Biochemist: What are the target and the starting design?

Structural biologist: The target is the sulfur reduction protein DsrE from Thermoplasmatales: MKVVIQVSEKEKIPMGNIVGTHIAVLKDVETVEVVFLESAIIATTHEDMIKPLLEDKKIIVMACRTSMEMNNIKETDLVKGVSATPMGGFIEIVRRQQEGWYYIHV

The binder is an antibody Fv with a heavy chain (HC) and a light chain (LC), each numbered sequentially: VH: EVQLVESGGGLVQPGGSLRLSCAASGFNVGLYQMHWVRQAPGKGLEWVGALYGIDKAYYNSNLKSRFTISRDTSKNTVYLQMNSLRAEDTAVYYCARINTDQPGNSLGYWGQGTLVTVSS VL: DIQMTQSPSSLSASVGDRVTITCRASESISHNLSWYQQKPGKAPKLLIYNADYLESGVPSRFSGSGSGTDFTLTISSLQPEDFATYYCKQHAGDVWTFGQGTKVEIK

This is the structural model for those sequences.
């Protein structure tokens, strides 16, 4: 089972960490992808905000490319272990759902 | 299964134009970064450009005035339009898709390439 | 544009040797680097992503290291199938660039 989690609000970053790590503990979960978008994009440049996600090998952390551009964040500003989405962050979420991933909005 | 098949290569005279096609299967080209990379005979790899969004593209700085990347999602195909061709554009042209199974924006899927020869 | 310089341009080695290839960026690219292997007449194959992560199906004798401007690809014990040309590539900027390549030949 694979899960994609949308975190769009900076106030939800702590809950994004909790949901991501708790779902990753489940035995049947193979992969959890956490996508930070909009105001939550700030988490992708601050390791202390997302350290629990970065320490779990089941968890992929993604930064919305569109949100990065809107906030003048370059790929070199991203914390190690965070990747920019191939396209926009909502396209990433759509793509994962087409691949059969479960979707959670925090 | 992800597959990329380039076509449209061949012999063209200097100053001519050519459109290459990259037929994709196993995924929707509208949802992935799609790249073109070329390799002149006996030379290294050279990035040509990429499509990121609906109309968002980036190009090698030396090619952007002559080359255009587009896609047709109804045919699941990516195109490279090459204009004002020169002898130095002679190369094998590869289509590539970004790897989304891991982070890092790396080119994980490649076609077999199509040869373009620019010669009188 | 960010330029990538590989060293050496070519090397000769024997089966079992430890091989080291370096790549230097003209400005910091953080960890935004990948390594590719290419054999004659074939498309490139991804080996390493994000500087030091091994792509699925790639033998563990391959490893990557580095961040910022200096990066290394290491083959701990060269095998017959590893004679190929190796390229680094950066994706830190809007314009991507490859290194010029390093050819690994049988001694």
């Amino acid at each position: 089972m694979k899960v994609v989690i949308q975190v769009s609000e900076k106030e939800k970053i702590p809950m994004g960490n909790i949901v991501g790590t708790h779902i990753a503990v489940l035995k049947d979960v193979e992969t959890v992808e956490v996508v930070f978008l909009e105001s939550a994009i700030i988490a992708t440049t601050h390791e202390d905000m997302i350290k629990p996600l970065l320490e779990d090998k089941k968890i992929i952390v993604m930064a919305c490319r569109t949100s990065m551009e809107m906030n003048n964040i370059k790929e070199t500003d991203l914390v190690k272990g965070v990747s920019a989405t191939p396209m926009g962050g909502f396209i990433e979420i759509v793509r994962r759902q087409q691949e059969g991933w479960y979707y959670i909005h925090v | 299964e992800v597959q990329l098949v380039e076509s449209g290569g061949g012999l063209v005279q200097p100053g001519g134009s050519l459109r290459l096609s990259c037929a994709a299967s196993g995924f929707n080209v509208g949802l992935y970064q799609m790249h073109w990379v070329r390799q002149a005979p006996g030379k290294g790899l050279e990035w040509v450009g990429a499509l990121y969004g609906i109309d968002k593209a980036y190009y090698n700085s030396n090619l952007k005035s002559r080359f255009t990347i587009s896609r047709d999602t109804s045919k699941n195909t990516v195109y490279l339009q090459m204009n004002s061709l020169r002898a130095e554009d002679t190369a094998v042209y590869y289509c590539a898709r970004i790897n989304t199974d891991q982070p890092g924006n790396s080119l994980g899927y490649w076609g077999q390439g199509t040869l373009v020869t620019v010669s009188s | 544009d960010i330029q990538m310089t590989q060293s050496p341009s070519s090397l000769s080695a024997s089966v079992g040797d430890r091989v080291t290839i370096t790549c230097r960026a003209s400005e910091s690219i953080s960890h935004n680097l990948s390594w590719y292997q290419q054999k004659p007449g074939k498309a490139p194959k991804l080996l390493i992503y994000n500087a030091d992560y091994l792509e699925s199906g790639v033998p563990s004798r391959f490893s990557g290291s580095g961040s910022g401007t200096d990066f290394t690809l290491t083959i701990s014990s060269l095998q017959p199938e590893d004679f190929a040309t190796y390229y680094c590539k950066q994706h830190a900027g809007d314009v991507w660039t490859f290194g010029q390549g390093t050819k690994v030949e049988i001694k």

All structures and binding changes here are computed predictions, not measurements.

Biochemist: How does it sit?

Structural biologist: The HC covers a target loop containing Ser83, Ala84 and Pro86, and reaches helical residues on either side: Arg65 and Glu69, and Arg95, Arg96 and Glu99. The LC meets the target's Thr76 and Lys80.

Biochemist: HC Leu31, in CDR-H1, packs against the target's Arg95. Does Leu31Ile help or hurt?

Structural biologist: It hurts predicted binding. The mutant has no reliable pose, but branching nearer the backbone may suit this spot less well.

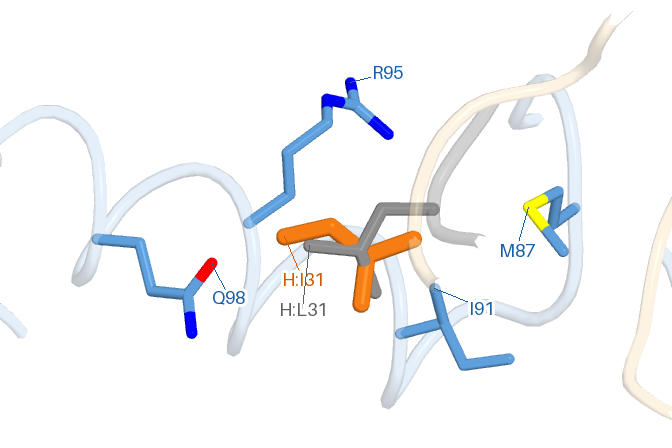
HC Leu31Ile near the target's Ile91 and Arg95, with the old side chain gray, the new one orange and target residues blue. Dashes in these pictures mark polar contacts in a single prediction; the discussion ignores those that don't recur across predictions.

Biochemist: HC Ile98, in CDR-H3, rests on the target's Pro86. True or false: Ile98Tyr makes a weaker binder.

Structural biologist: True, it is predicted to be far weaker. Its placement is uncertain; presumably the ring is too bulky for a space that isoleucine fits.

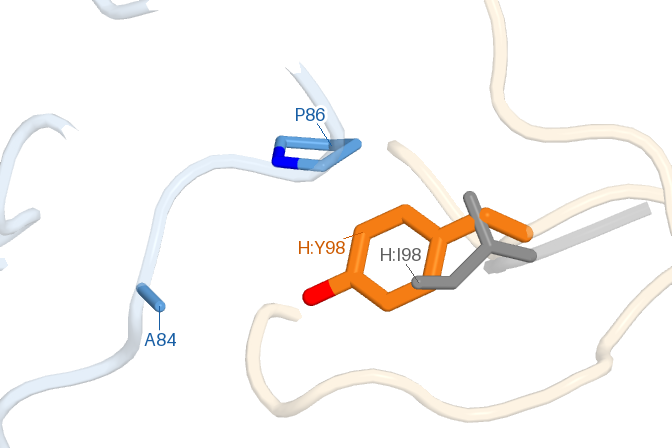
HC Ile98Tyr beside the target's Ala84 and Pro86.

Biochemist: HC Tyr32 packs on the target's Arg95 and hydrogen-bonds to Glu99, while LC Ile29 grazes Thr76. Does HC Tyr32Asp with LC Ile29Trp weaken or strengthen association?

Structural biologist: The pair weakens it in the model. No dependable pose emerges, and this mutant alone cannot tell us which mutation is responsible.

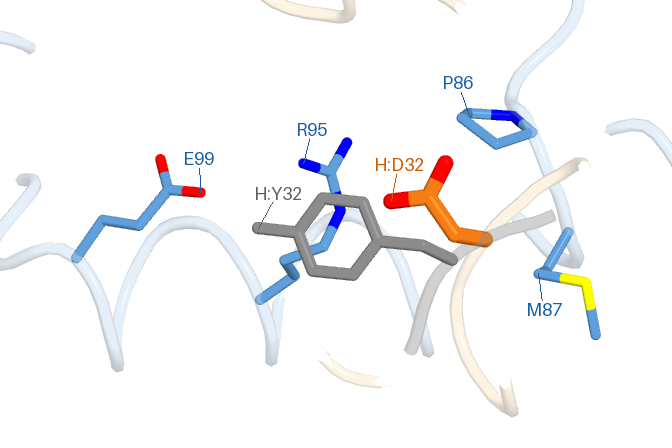
HC Tyr32Asp with the target's Arg95 and Glu99.

Biochemist: Take that same tyrosine, against Arg95 and Glu99. Is binding diminished in HC Tyr32Arg?

Structural biologist: Yes, predicted binding is greatly diminished. The geometry is unresolved, but a positive charge would probably be repelled by the target's Arg95.

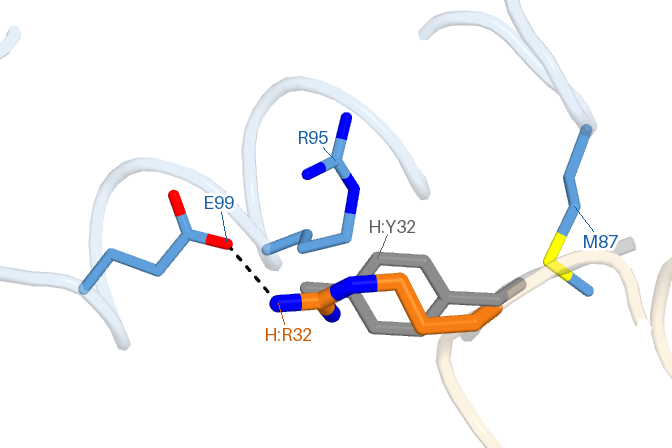
HC Tyr32Arg with the target's Arg95 and Glu99.

Biochemist: HC Asn105, in CDR-H3, hydrogen-bonds to the target's Ala84 backbone. Does Asn105Asp retain, exceed or fall short of the incumbent's binding?

Structural biologist: It roughly retains it, by prediction. Aspartate forms a salt bridge with the target's Arg65 but lies near Glu75, so attraction and repulsion may cancel. We keep asparagine.

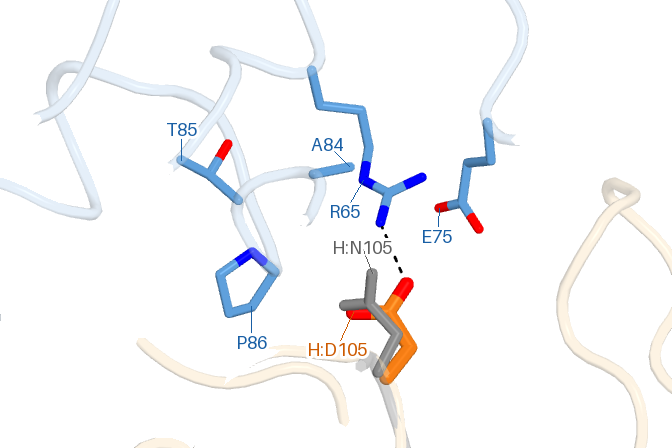
HC Asn105Asp among the target's Arg65, Glu75 and Ala84.

Biochemist: LC Ala92, in CDR-L3, just brushes the target's Glu75 and Thr76. Does Ala92Phe improve complementarity?

Structural biologist: No, modelled binding worsens sharply. There is no trustworthy pose, though I suspect the ring lacks room. A light contact need not mean an empty pocket.

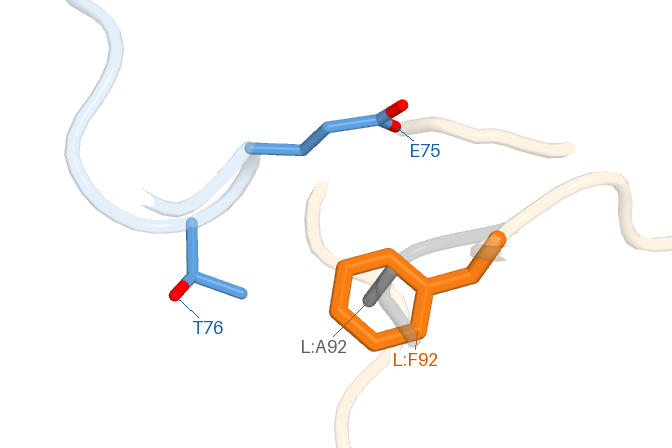
LC Ala92Phe next to the target's Glu75 and Thr76.

Biochemist: HC Gly104 makes a backbone hydrogen bond to the target's Ser83. Does Gly104Leu help or hurt?

Structural biologist: The prediction is that it hurts. The mutant cannot be placed with confidence; a side chain could crowd that close approach or alter the CDR-H3 turn.

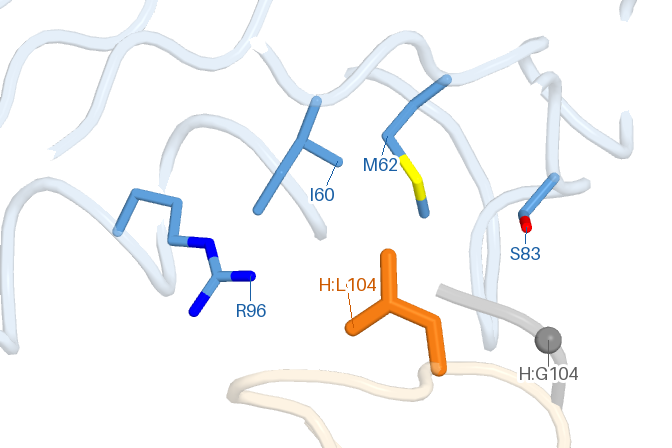
HC Gly104Leu, laid onto the earlier design's pose, near the target's Met62, Ser83 and Arg96.

Biochemist: LC Asn32, in CDR-L1, lightly touches the target's Glu75 and Thr76. True or false: Asn32Ser weakens binding.

Structural biologist: False; computed binding barely shifts. Serine grazes only Glu75, suggesting that asparagine contributes little. The incumbent stays.

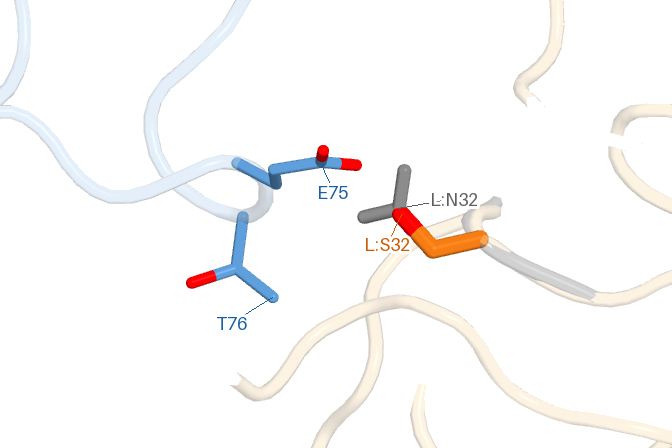
LC Asn32Ser beside the target's Glu75 and Thr76.

Biochemist: Back to HC Asn105 and its bond to the Ala84 backbone. Does Asn105Gln weaken or strengthen association?

Structural biologist: Neither, according to the model. The longer amide hydrogen-bonds to the target's Arg65 and Glu75 instead, apparently an even trade, and is not adopted.

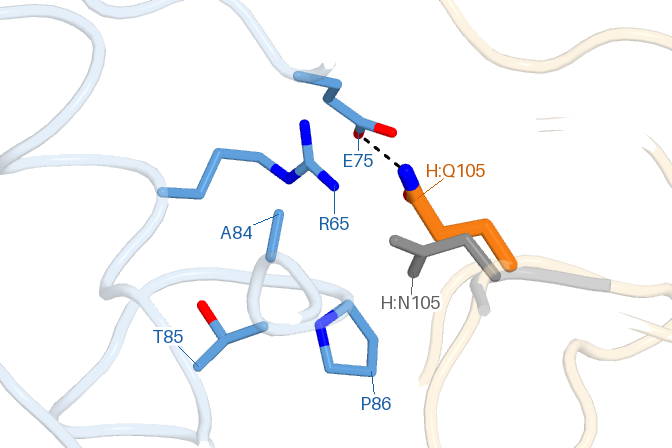
HC Asn105Gln among the target's Arg65, Glu75 and Ala84.

Biochemist: HC Lys56, in CDR-H2, forms a salt bridge with the target's Glu69. Is binding diminished when Lys56Gln accompanies HC Asn105Phe, at the Ala84 contact?

Structural biologist: Yes, it is expected to drop steeply, and no firm pose is found. Losing the charge pair or putting a ring among polar groups could each be costly; we cannot separate them.

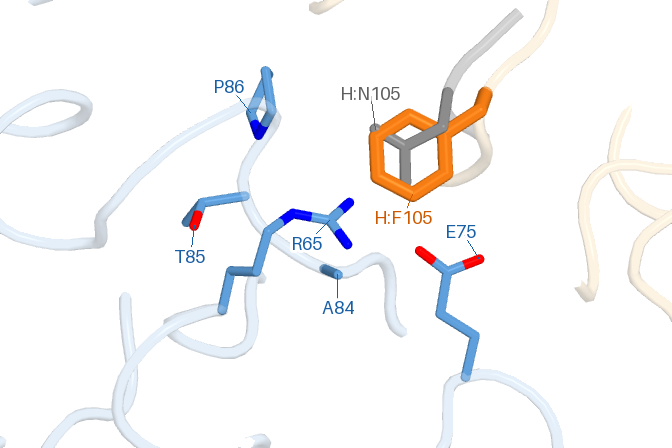
HC Asn105Phe among the target's Arg65, Glu75 and Ala84.

Biochemist: HC Gln33 packs on the target's Pro86 and hydrogen-bonds to its backbone. Does Gln33Tyr retain, exceed or fall short of the incumbent's binding?

Structural biologist: It falls far short in the prediction. The arrangement is uncertain, but a rigid ring probably cannot reproduce glutamine's combination of snug fit and hydrogen bonding.

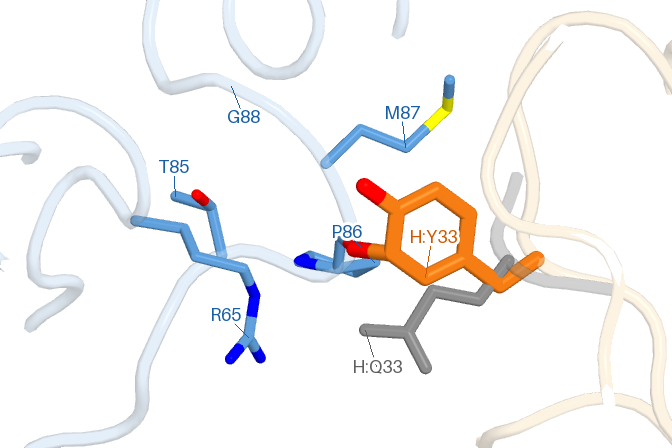
HC Gln33Tyr near the target's Arg65, Pro86 and Met87.

Biochemist: Now HC Tyr32Asp alone, again replacing the tyrosine that meets Arg95 and Glu99. Does it improve complementarity?

Structural biologist: Yes, predicted binding improves, making this the incumbent. Asp32 forms a salt bridge with the target's Arg95. HC Asp101 also gains one with Arg96, and HC Asn105 hydrogen-bonds to Glu75, although HC Arg97 now lies near the like-charged Arg95. Charge matching would explain both this result and the arginine mutant's. It also implicates LC Ile29Trp in the earlier pair's loss.

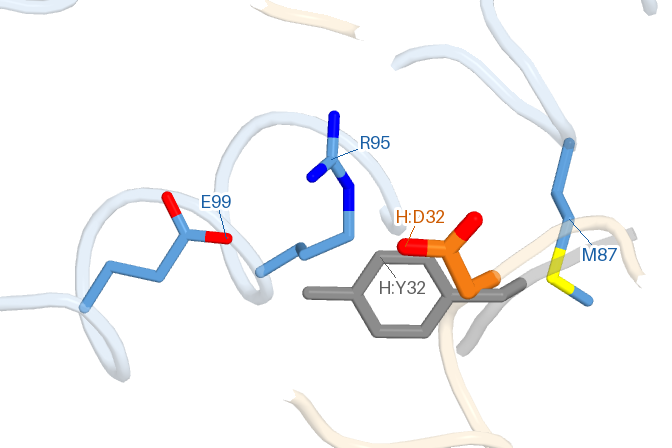
HC Tyr32Asp with the target's Met87, Arg95 and Glu99.

Biochemist: LC His91, in CDR-L3, makes only glancing contact with the target's Glu75. Does His91Asn help or hurt?

Structural biologist: It helps modelled binding and is carried forward. Asparagine still only skims Glu75, while HC Asn105 leaves Glu75 and regains the Ala84 backbone. The effect may be indirect; these contacts do not clearly explain it.

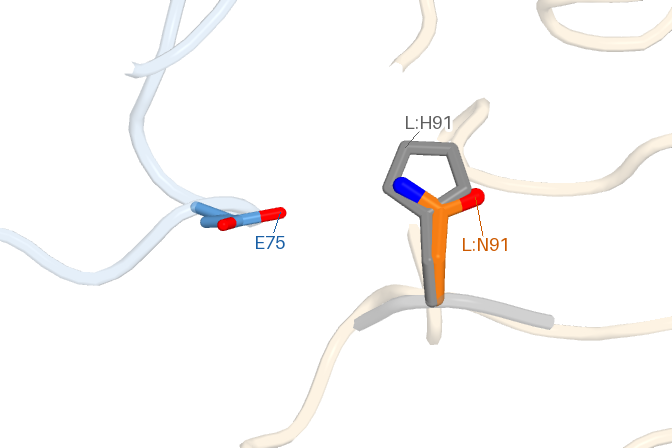
LC His91Asn beside the target's Glu75.

Biochemist: LC Asn32 grazes the target's Glu75 and Thr76, and LC Asp52, in CDR-L2, has a salt bridge to Lys80. True or false: Asn32Leu with Asp52Asn makes a weaker binder.

Structural biologist: False, it is predicted to be stronger, and both mutations stay. Leu32 packs against Glu75 and Thr76, while Asn52 holds Lys80 through a hydrogen bond. Leucine may fill space that asparagine and serine leave open, but neither mutation is tested alone.

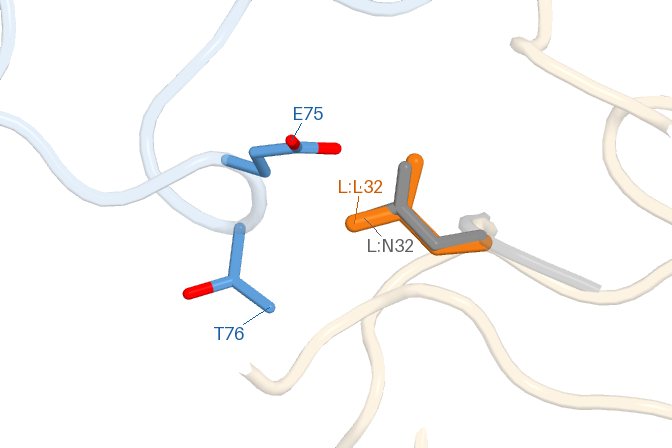
LC Asn32Leu beside the target's Glu75 and Thr76.

Biochemist: HC Pro103, in CDR-H3, lies against the target's Gly81, and LC His31 against Lys80. Does HC Pro103Val with LC His31Ser weaken or strengthen association?

Structural biologist: It strengthens the computed association, so this becomes the incumbent. Val103 packs on both Gly81 and Ser83, and Ser31 still meets Lys80. Broader coverage of the target loop may contribute, though the credit belongs to the pair.

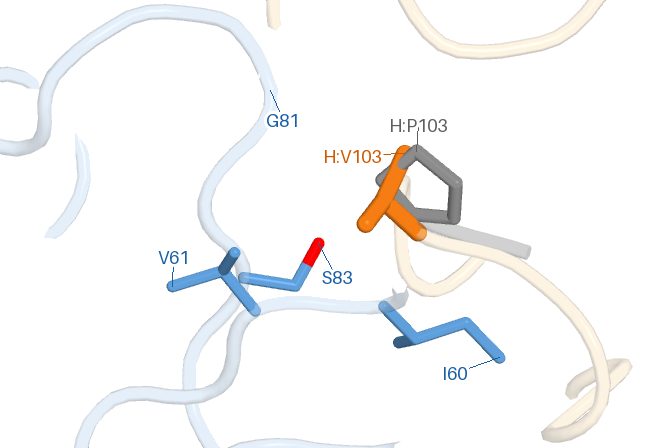
HC Pro103Val near the target's Gly81 and Ser83.

Biochemist: Which design is best overall?

Structural biologist: That last mutant, combining HC Tyr32Asp and Pro103Val with LC His31Ser, Asn32Leu, Asp52Asn and His91Asn. Its interface is confidently modelled, and its predicted binding far exceeds the starting design's.

Its sequence is: VH: EVQLVESGGGLVQPGGSLRLSCAASGFNVGLDQMHWVRQAPGKGLEWVGALYGIDKAYYNSNLKSRFTISRDTSKNTVYLQMNSLRAEDTAVYYCARINTDQVGNSLGYWGQGTLVTVSS VL: DIQMTQSPSSLSASVGDRVTITCRASESISSLLSWYQQKPGKAPKLLIYNANYLESGVPSRFSGSGSGTDFTLTISSLQPEDFATYYCKQNAGDVWTFGQGTKVEIK

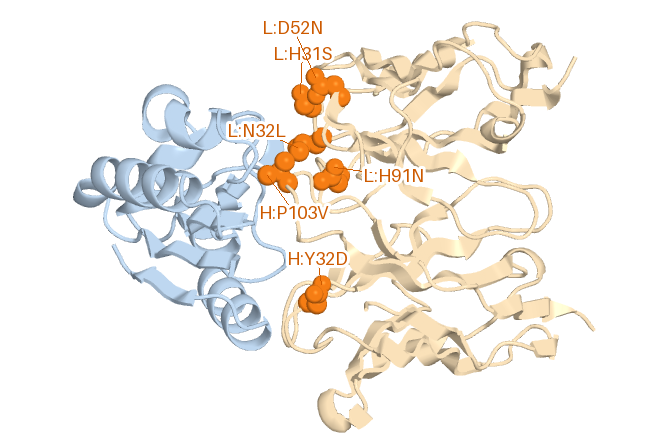
The whole final complex, with the target pale blue, the binder pale orange and side chains that differ from the start as orange spheres.

Biochemist: So what does this target want from a binder?

Structural biologist: The predictions favor acidic partners for its arginines, HC Asp32 at Arg95 and HC Asp101 at Arg96, with HC Leu31 packing alongside. At the target's Ser83 to Pro86 loop, they favor a close fit and hydrogen bonds involving backbone, supplied by HC Gln33, Ile98, Gly104 and Asn105; that last position also tolerates aspartate or glutamine. HC Tyr52 on Arg65 and HC Lys56 paired with Glu69 persist in the best design.

With the caveat that they arrive in pairs, the predictions also favor moderate hydrophobic side chains at HC 103 and LC 32, and small neutral polar ones at LC 31 and 52, facing the target's Lys80. Asparagine is preferred to histidine at LC 91.

They argue against a positive charge at HC 32, isoleucine at HC 31 and bulk at HC 104. Above all, they disfavor new aromatic rings in the places tried: HC 33, HC 98, LC 92 and probably LC 29.